Side-chain swaps in a minibinder against DNA gyrase inhibitor

The target was DNA gyrase inhibitor from the Terrabacteria group, possibly a single domain of it: MKAKIEKIPSCRIAYMRQIGPYGIANSQLMEKFKCWVKSNNLFNKTSIILGIAQDNPAFVKPENCRYDACLVLPDDYCVNTDEVNLSNISEGRYAVFKINHTAEAVQKAWTEIFLELEIKRFSLDETRPILERYTVELINNHYCEICVPIQ

The starting minibinder was: RKKLSPEMFKKLEKEMNKKFDKLMKEYKKWKAEKGDDDDFFGDDDFPEGFLPVLIGIARSLLRKLKEEEEQ

Structure prediction before any mutation:
Amino acid sequence: MKAKIEKIPSCRIAYMRQIGPYGIANSQLMEKFKCWVKSNNLFNKTSIILGIAQDNPAFVKPENCRYDACLVLPDDYCVNTDEVNLSNISEGRYAVFKINHTAEAVQKAWTEIFLELEIKRFSLDETRPILERYTVELINNHYCEICVPIQ
Amino acid sequence: RKKLSPEMFKKLEKEMNKKFDKLMKEYKKWKAEKGDDDDFFGDDDFPEGFLPVLIGIARSLLRKLKEEEEQ
Repeated sequence: MKAKIEKIPSCRIAYMRQIGPYGIANSQLMEKFKCWVKSNNLFNKTSIILGIAQDNPAFVKPENCRYDACLVLPDDYCVNTDEVNLSNISEGRYAVFKINHTAEAVQKAWTEIFLELEIKRFSLDETRPILERYTVELINNHYCEICVPIQ
Repeated sequence: RKKLSPEMFKKLEKEMNKKFDKLMKEYKKWKAEKGDDDDFFGDDDFPEGFLPVLIGIARSLLRKLKEEEEQ
């Protein structure tokens, strides 16, 4: 598996957050968030959904781990509700990996991504989180992207 | 700076597969109990958040393994 290098521009996001051990609660949150996106007619051909594990459980207690389900907002969209929080993602460089959107692919992909990162000796930026990225095109073709921040 | 040896990788892979199997067992149980529902991403079995977490843990464990070899 080969990385494609991408500079992802800064953007505004709307997000919901789960705090607690990473696991099925992440998927439950993403389902809730997708309902919110659909209900607000915010999913169209240019939409980008992100899943972000903000913490590394090797260093953060399970009860304090944060997972965010995010929508990249259109430039002029004003969110006027308490159902979601607002934030920004900084511009940065990423090693981007496209994987099949299946549980089986996750088992193979962590190994292949880890090895590619080691072989290419990317200078990883541990101050920024890894992104799970979904566009309409990726979803329709049963893919997702894993974006690993690099310096 | 330090290269990943085949033996280090096998040890890393063994530990990471244990973590993956535990997470996936819990995930599959939840999916089975959940039943059918509409999902905007389709009906794929994809455990959100697992991959970034596994990558982070793997890198932390690799760092520890490399430190142990610096004797």

All structures and effects on binding described here were computed, and none was measured.

With tyrosine in place of the binder's Leu51, the first design was predicted to bind worse than the starting sequence, which remained the baseline. Leucine, in the second helix, had nestled among the target's Val106, Ala109, Trp110 and Ile146. Tyrosine left Ala109 and Trp110 for Ile99, Glu132 and Cys144, suggesting that its larger, hydroxyl-bearing ring did not fit the same nonpolar hollow.

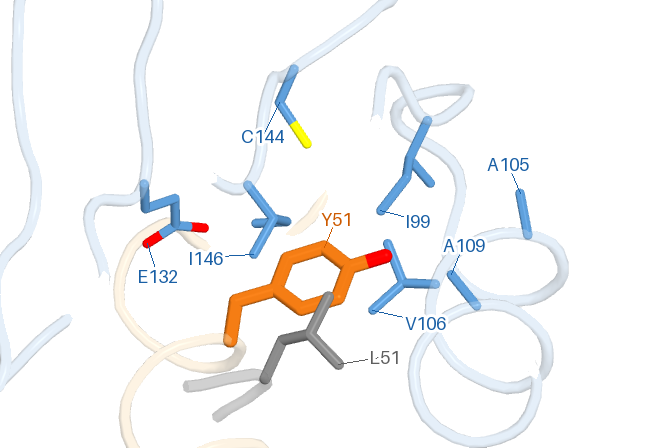
Tyrosine (orange) in place of Leu51 (gray), with target residues in blue, including Ile99, Val106, Glu132 and Ile146. Throughout, dashed lines are the polar contacts of just the one model drawn; a bond that most other predictions lack is treated as absent in the text.

For the variant with methionine in place of Leu51, the predicted affinity also declined. Methionine kept the target's Val106 and Ile146 but, like tyrosine, lost Ala109 and Trp110. Nonpolar character alone was apparently insufficient, and leucine's branched shape seemed to matter.

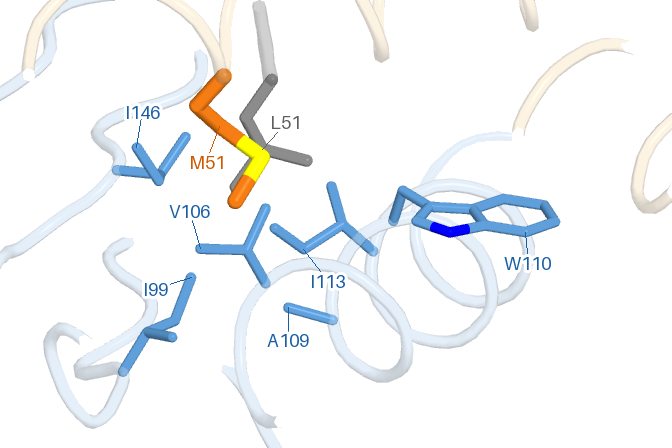
Methionine in place of Leu51, with the target's Val106, Ala109, Trp110 and Ile146.

For the binder carrying aspartate in place of Phe41, the modelled association was disfavored relative to the baseline. From the loop between the helices, the ring had lain against the target's Lys34, Ile49, His101, Tyr134 and Ile139. Aspartate only grazed Lys34, and its short, charged side chain was probably a poor cover for this largely nonpolar patch.

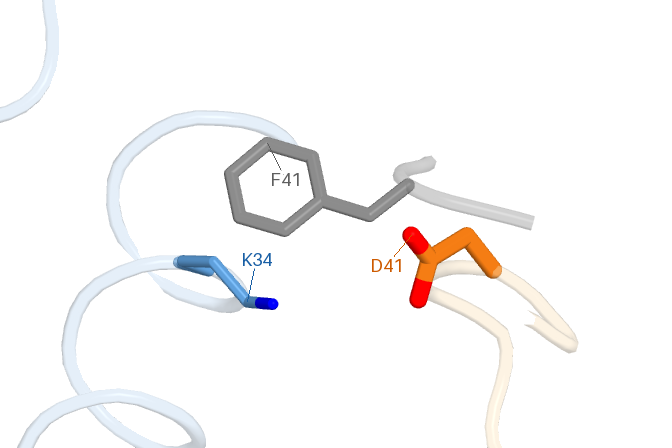
Aspartate in place of Phe41 near the target's Lys34, with the earlier binder overlaid on the new pose.

Our model suggested that isoleucine in place of Phe40 enhanced recognition of the target. Both loop residues rested on the target's Lys34, Val37, Lys38 and Phe43, so the contacts did not explain the gain, although a smaller, branched side chain may have fitted more comfortably. This design became the baseline.

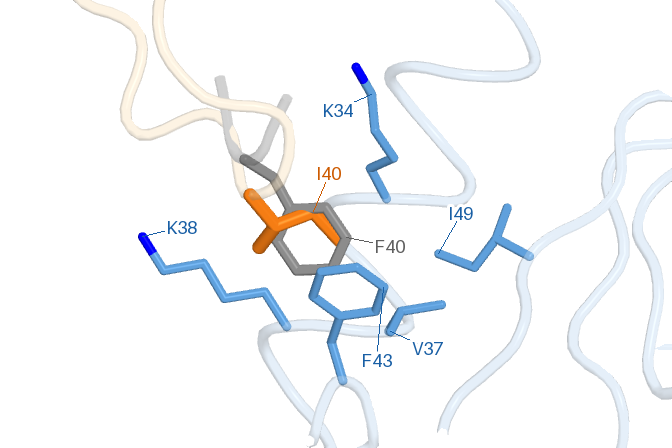
Isoleucine in place of Phe40, with the target's Lys34, Val37, Lys38 and Phe43.

When leucine was put in place of Phe50, the binder was predicted to bind about equally well. Either residue, at the start of the second helix, met the target's Gly23, so the ring appeared dispensable in this setting. The swap was not kept.

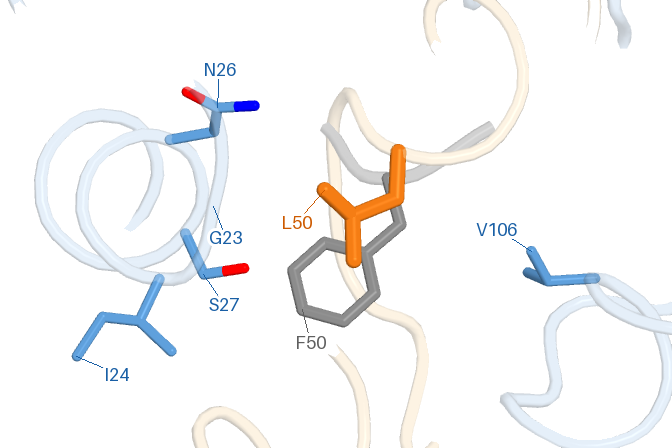
Leucine in place of Phe50, with the target's Gly23, Ile24, Asn26 and Ser27.

With valine in place of Ser60, the computed affinity held steady. Serine, in the second helix, had only brushed the target's Ala58. Valine settled against it, but this small nonpolar contact brought no evident benefit, and serine stayed.

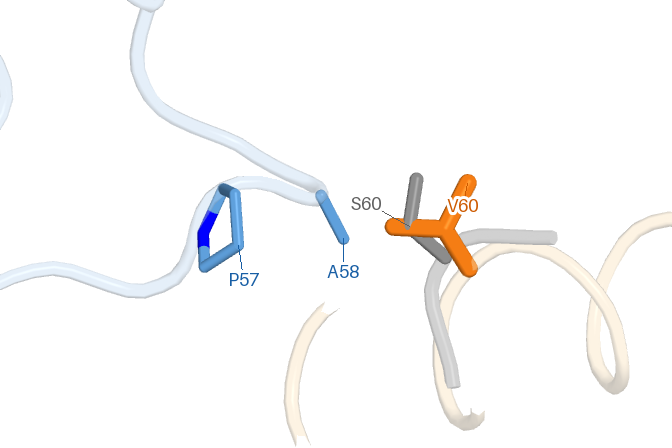
Valine in place of Ser60, with the target's Pro57 and Ala58.

For the design with serine in place of Phe46, association was predicted to be less favorable than for the baseline. Serine still met the target's His101 and Thr102 but lost the ring's contacts with Ile99, Val106, Tyr134 and Cys144. This loop position probably needed some nonpolar bulk, which serine lacked.

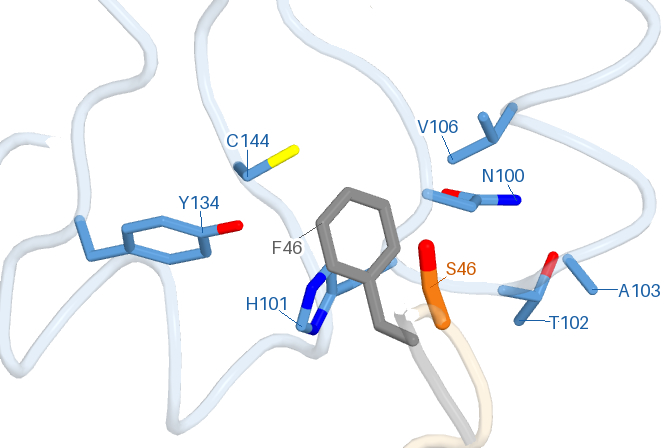
Serine in place of Phe46, with the target's His101, Thr102, Val106, Tyr134 and Cys144.

The model indicated that serine in place of Phe41 greatly hindered recognition. The ring had engaged the target's Lys34, Phe43, Ile49, His101, Tyr134 and Ile139, whereas serine found no lasting partner. Since neutral serine and charged aspartate both fared badly, the missing hydrophobic anchor was the likely common cause.

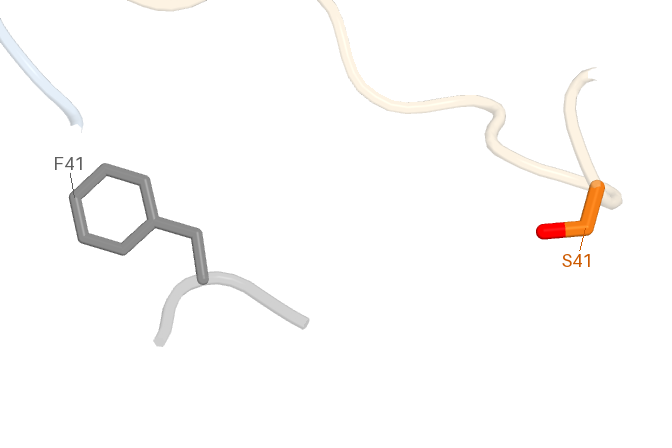
Serine in place of Phe41, with the earlier binder overlaid on the new pose and no target residue near enough to draw.

Given histidine in place of Trp30, the binder was expected to bind about as well as before. From the first helix, histidine retained the target's Ile24, Gln28 and Glu31, lost Ser27, and added a hydrogen bond to Glu31. That bond may have offset the smaller ring. The baseline was unchanged.

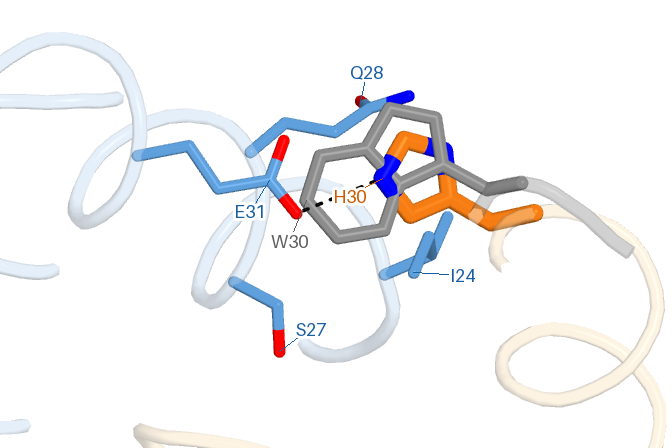
Histidine in place of Trp30, with the target's Ile24, Ser27, Gln28 and Glu31.

For the variant with proline in place of Leu62, the predicted affinity stayed about level. Leucine had leaned on the target's Phe114 and Glu118, while proline made no persistent contact. Proline usually disturbs a helix, but new contacts from the binder's Leu4 and Phe9 to the target's Phe114 may have compensated for this change late in the second helix. Leucine was retained.

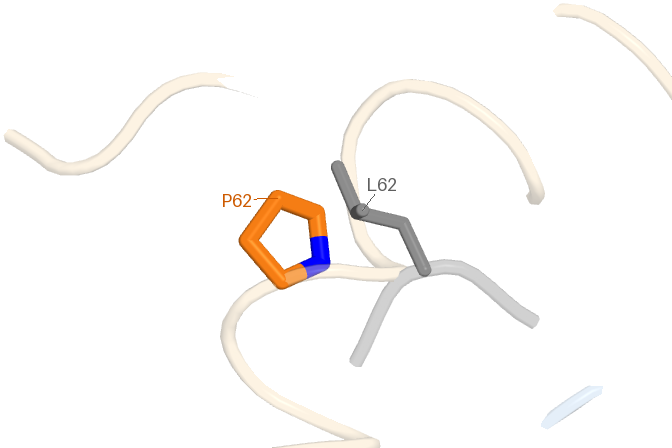
Proline in place of Leu62, with the earlier binder overlaid on the new pose and no target residue near enough to draw.

With tryptophan in place of Gly49, the computed association was less favorable than the baseline's. Glycine, at the end of the loop, had made a backbone hydrogen bond to the target's Glu132. Tryptophan lost it, despite lying against Tyr22, Gly23, Asn26 and Tyr67 and hydrogen bonding to Ser27 and the Gly23 backbone. The close approach that glycine allowed was probably worth more than the added surface.

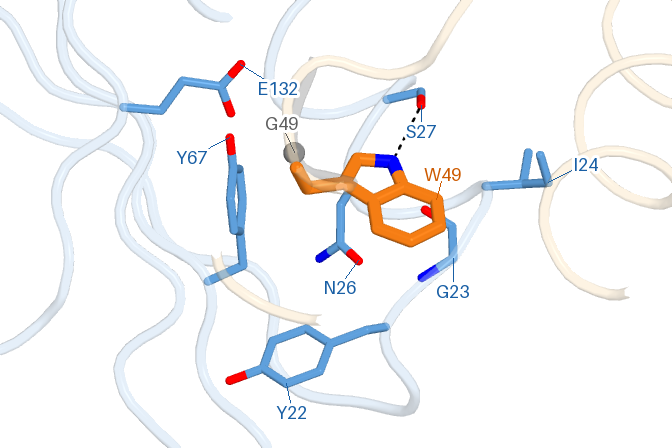
Tryptophan in place of Gly49, with the target's Tyr22, Gly23, Ser27, Tyr67 and Glu132.

Our model suggested that glutamate in place of Asp39 hindered recognition. The longer loop side chain moved its salt bridge from the target's Lys34 to Lys38. Meanwhile, the binder's Ile40 lost the target's Lys38, and its Phe41 lost the target's Phe43. Although the charge was preserved, the extra length may have unsettled the neighboring packing.

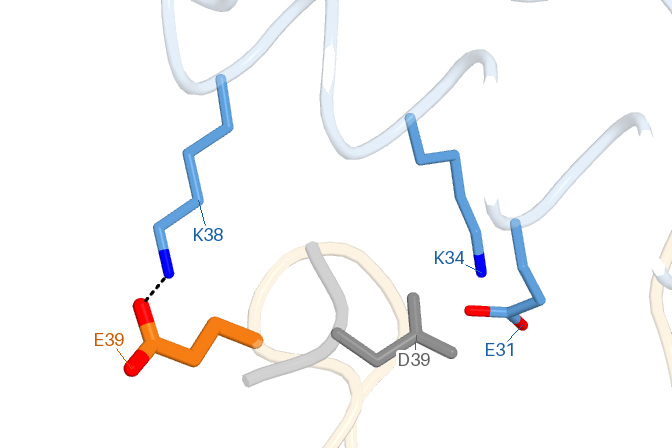
Glutamate in place of Asp39, with the target's Glu31, Lys34 and Lys38.

With glutamate in place of Ile40, the binder was predicted to bind worse. Glutamate formed a salt bridge with the target's Lys38 but gave up Lys34, Val37 and Phe43, and the binder's Asp38 and Asp39 lost salt bridges of their own. Despite its lysines, this patch seemed to prefer a nonpolar partner at position 40.

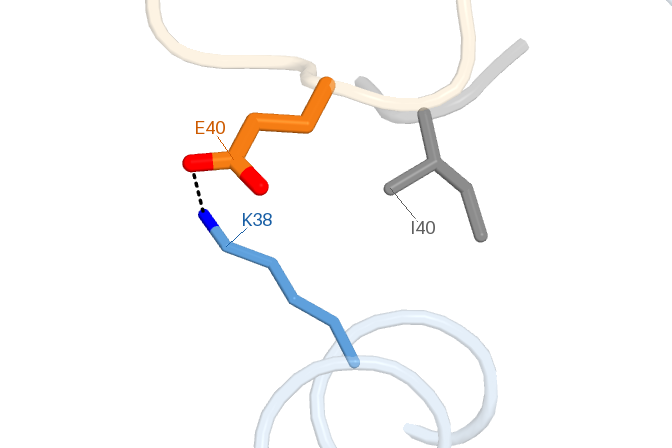
Glutamate in place of Ile40 near the target's Lys38, with the earlier binder overlaid on the new pose.

For the variant with phenylalanine in place of the binder's Lys34, the modelled affinity held steady. A salt bridge from the first helix to the target's Glu31 gave way to a glancing touch. The bridge apparently contributed little, as is common for charge pairs exposed to water. The swap was not adopted.

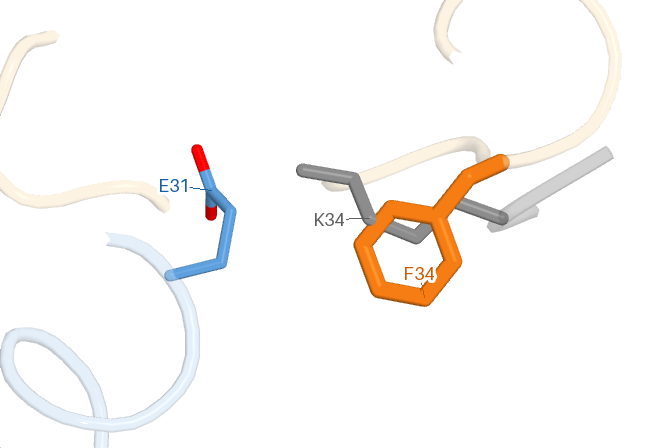
Phenylalanine in place of the binder's Lys34, with the target's Glu31.

For the binder carrying valine in place of Leu54, the predicted association was disfavored relative to the baseline. Both residues met the target's Trp110 from the second helix, while the binder's Asn17 switched its hydrogen bond from the target's Gln107 to Trp110. The contacts gave no clear cause, though valine's shorter reach and weaker preference for helices may have contributed.

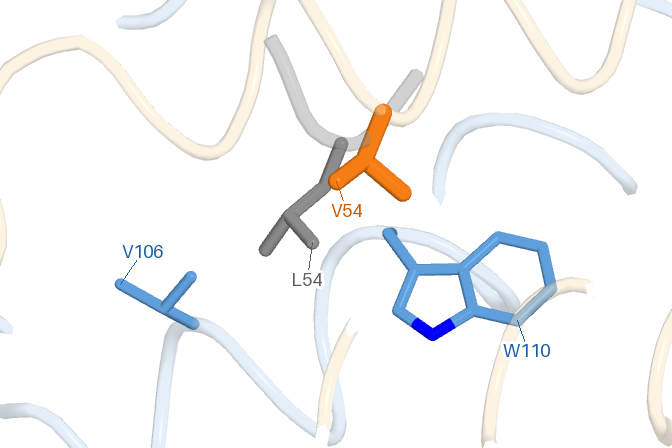
Valine in place of Leu54, with the target's Val106 and Trp110.

According to the model, phenylalanine in place of Glu48 enhanced recognition. This loop glutamate had touched the target's Met30, made a backbone hydrogen bond to Ser27 and paired with Lys34, but it also sat near the like-charged Glu31. Phenylalanine spread across Met30, Lys34, His101, Tyr134 and Ile139. Covering nonpolar surface and relieving repulsion probably outweighed the lost polar bonds. This design, which retained Ile40, became the baseline.

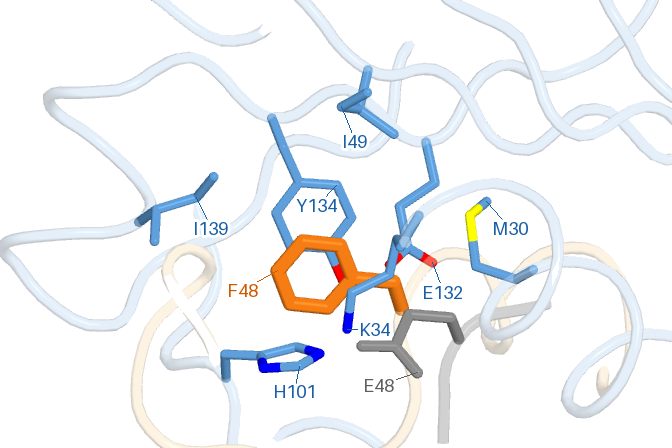
Phenylalanine in place of Glu48, with the target's Met30, Lys34, His101, Tyr134 and Ile139.

When isoleucine was put in place of Leu4, the binder was expected to bind about equally well. Near the binder's amino terminus, both residues merely skimmed the target's Phe114 and Leu115, and isoleucine also brushed Glu118. Such loose contact presumably did little to distinguish the isomers, and leucine stayed.

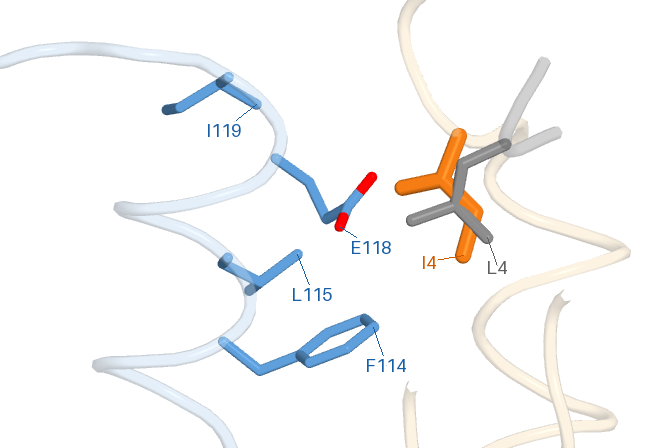
Isoleucine in place of Leu4, with the target's Phe114, Leu115 and Glu118.

For leucine in place of Phe50, now on the baseline containing Phe48, the predicted affinity declined sharply. Position 50 lost a backbone hydrogen bond to the target's Glu132 and rested on Gly23 instead, while the binder's Tyr27 and Lys31 lost their bonds to the target's Glu31. The same swap had earlier been neutral, so Phe48 may have reseated the loop in a way that depended on the ring of Phe50.

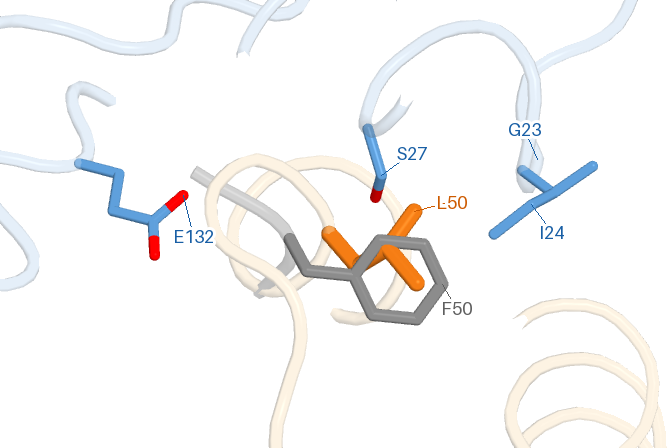
Leucine in place of Phe50, with the target's Gly23, Ile24, Ser27 and Glu132.

For the binder carrying valine in place of Phe46, the computed association was favored over the baseline. Valine kept the ring's contacts with the target's His101, Thr102, Ala103 and Val106, whereas serine had earlier lost Val106. These unchanged partners did not explain the gain. It may have come from adjustments elsewhere, including a salt bridge from the binder's Asp39 to the target's Lys38 and a hydrogen bond from its Asp44 to the target's His142. The swap was kept.

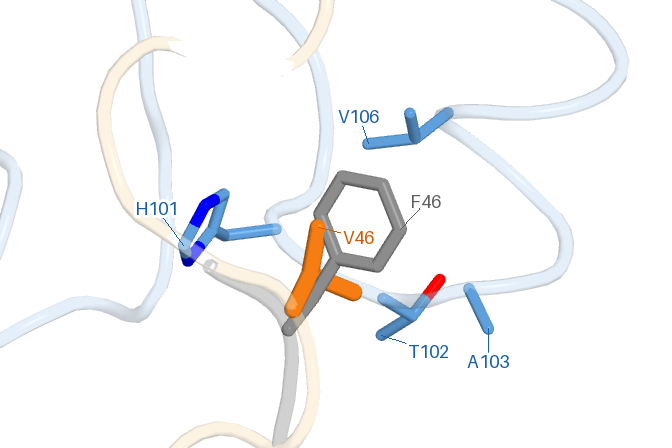
Valine in place of Phe46, with the target's His101, Thr102, Ala103 and Val106.

The best design overall combined isoleucine in place of Phe40, valine in place of Phe46 and phenylalanine in place of Glu48. It was predicted to bind far better than the starting minibinder, and its interface was modelled with confidence.

Its sequence was: RKKLSPEMFKKLEKEMNKKFDKLMKEYKKWKAEKGDDDDIFGDDDVPFGFLPVLIGIARSLLRKLKEEEEQ

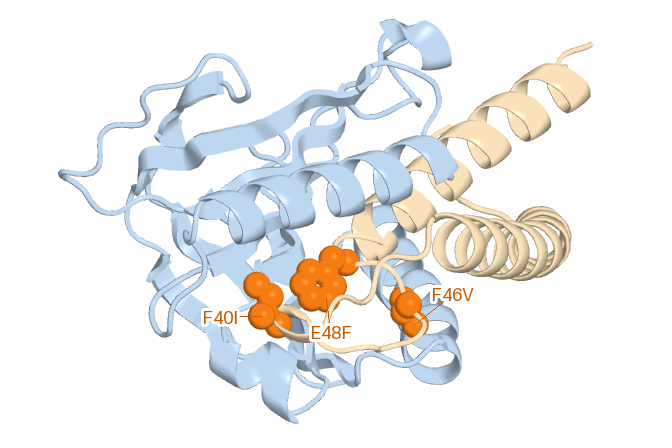
The whole final complex, with the target in pale blue, the binder in pale orange and the swapped side chains Ile40, Val46 and Phe48 as orange spheres.

Taken together, the predictions favored a binder whose loop laid well-fitted nonpolar side chains on the target. Isoleucine at position 40 suited the target's Lys38 and Phe43, phenylalanine at 41 its Lys34, Phe43 and Ile49, and phenylalanine at 48 its Met30, His101, Tyr134 and Ile139. With Phe48 present, position 46 did better with compact valine against the target's Val106, and position 50 strongly preferred phenylalanine to leucine. Glycine at 49 kept the backbone bonded to the target's Glu132, and aspartate was preferred to glutamate at 39. In the second helix, leucines at 51 and 54 were the favored partners for the target's Trp110.

The predictions disfavored small polar residues at binder positions 41 and 46, a negative charge at 40, a bulky ring at 49, tyrosine or methionine at 51, and valine at 54. Positions 4, 30, 34, 60 and 62 each tolerated the swap tried there without benefiting from it. Where a swap traded between nonpolar packing and a salt bridge in the loop, at 40 and 48, the predictions favored the packing.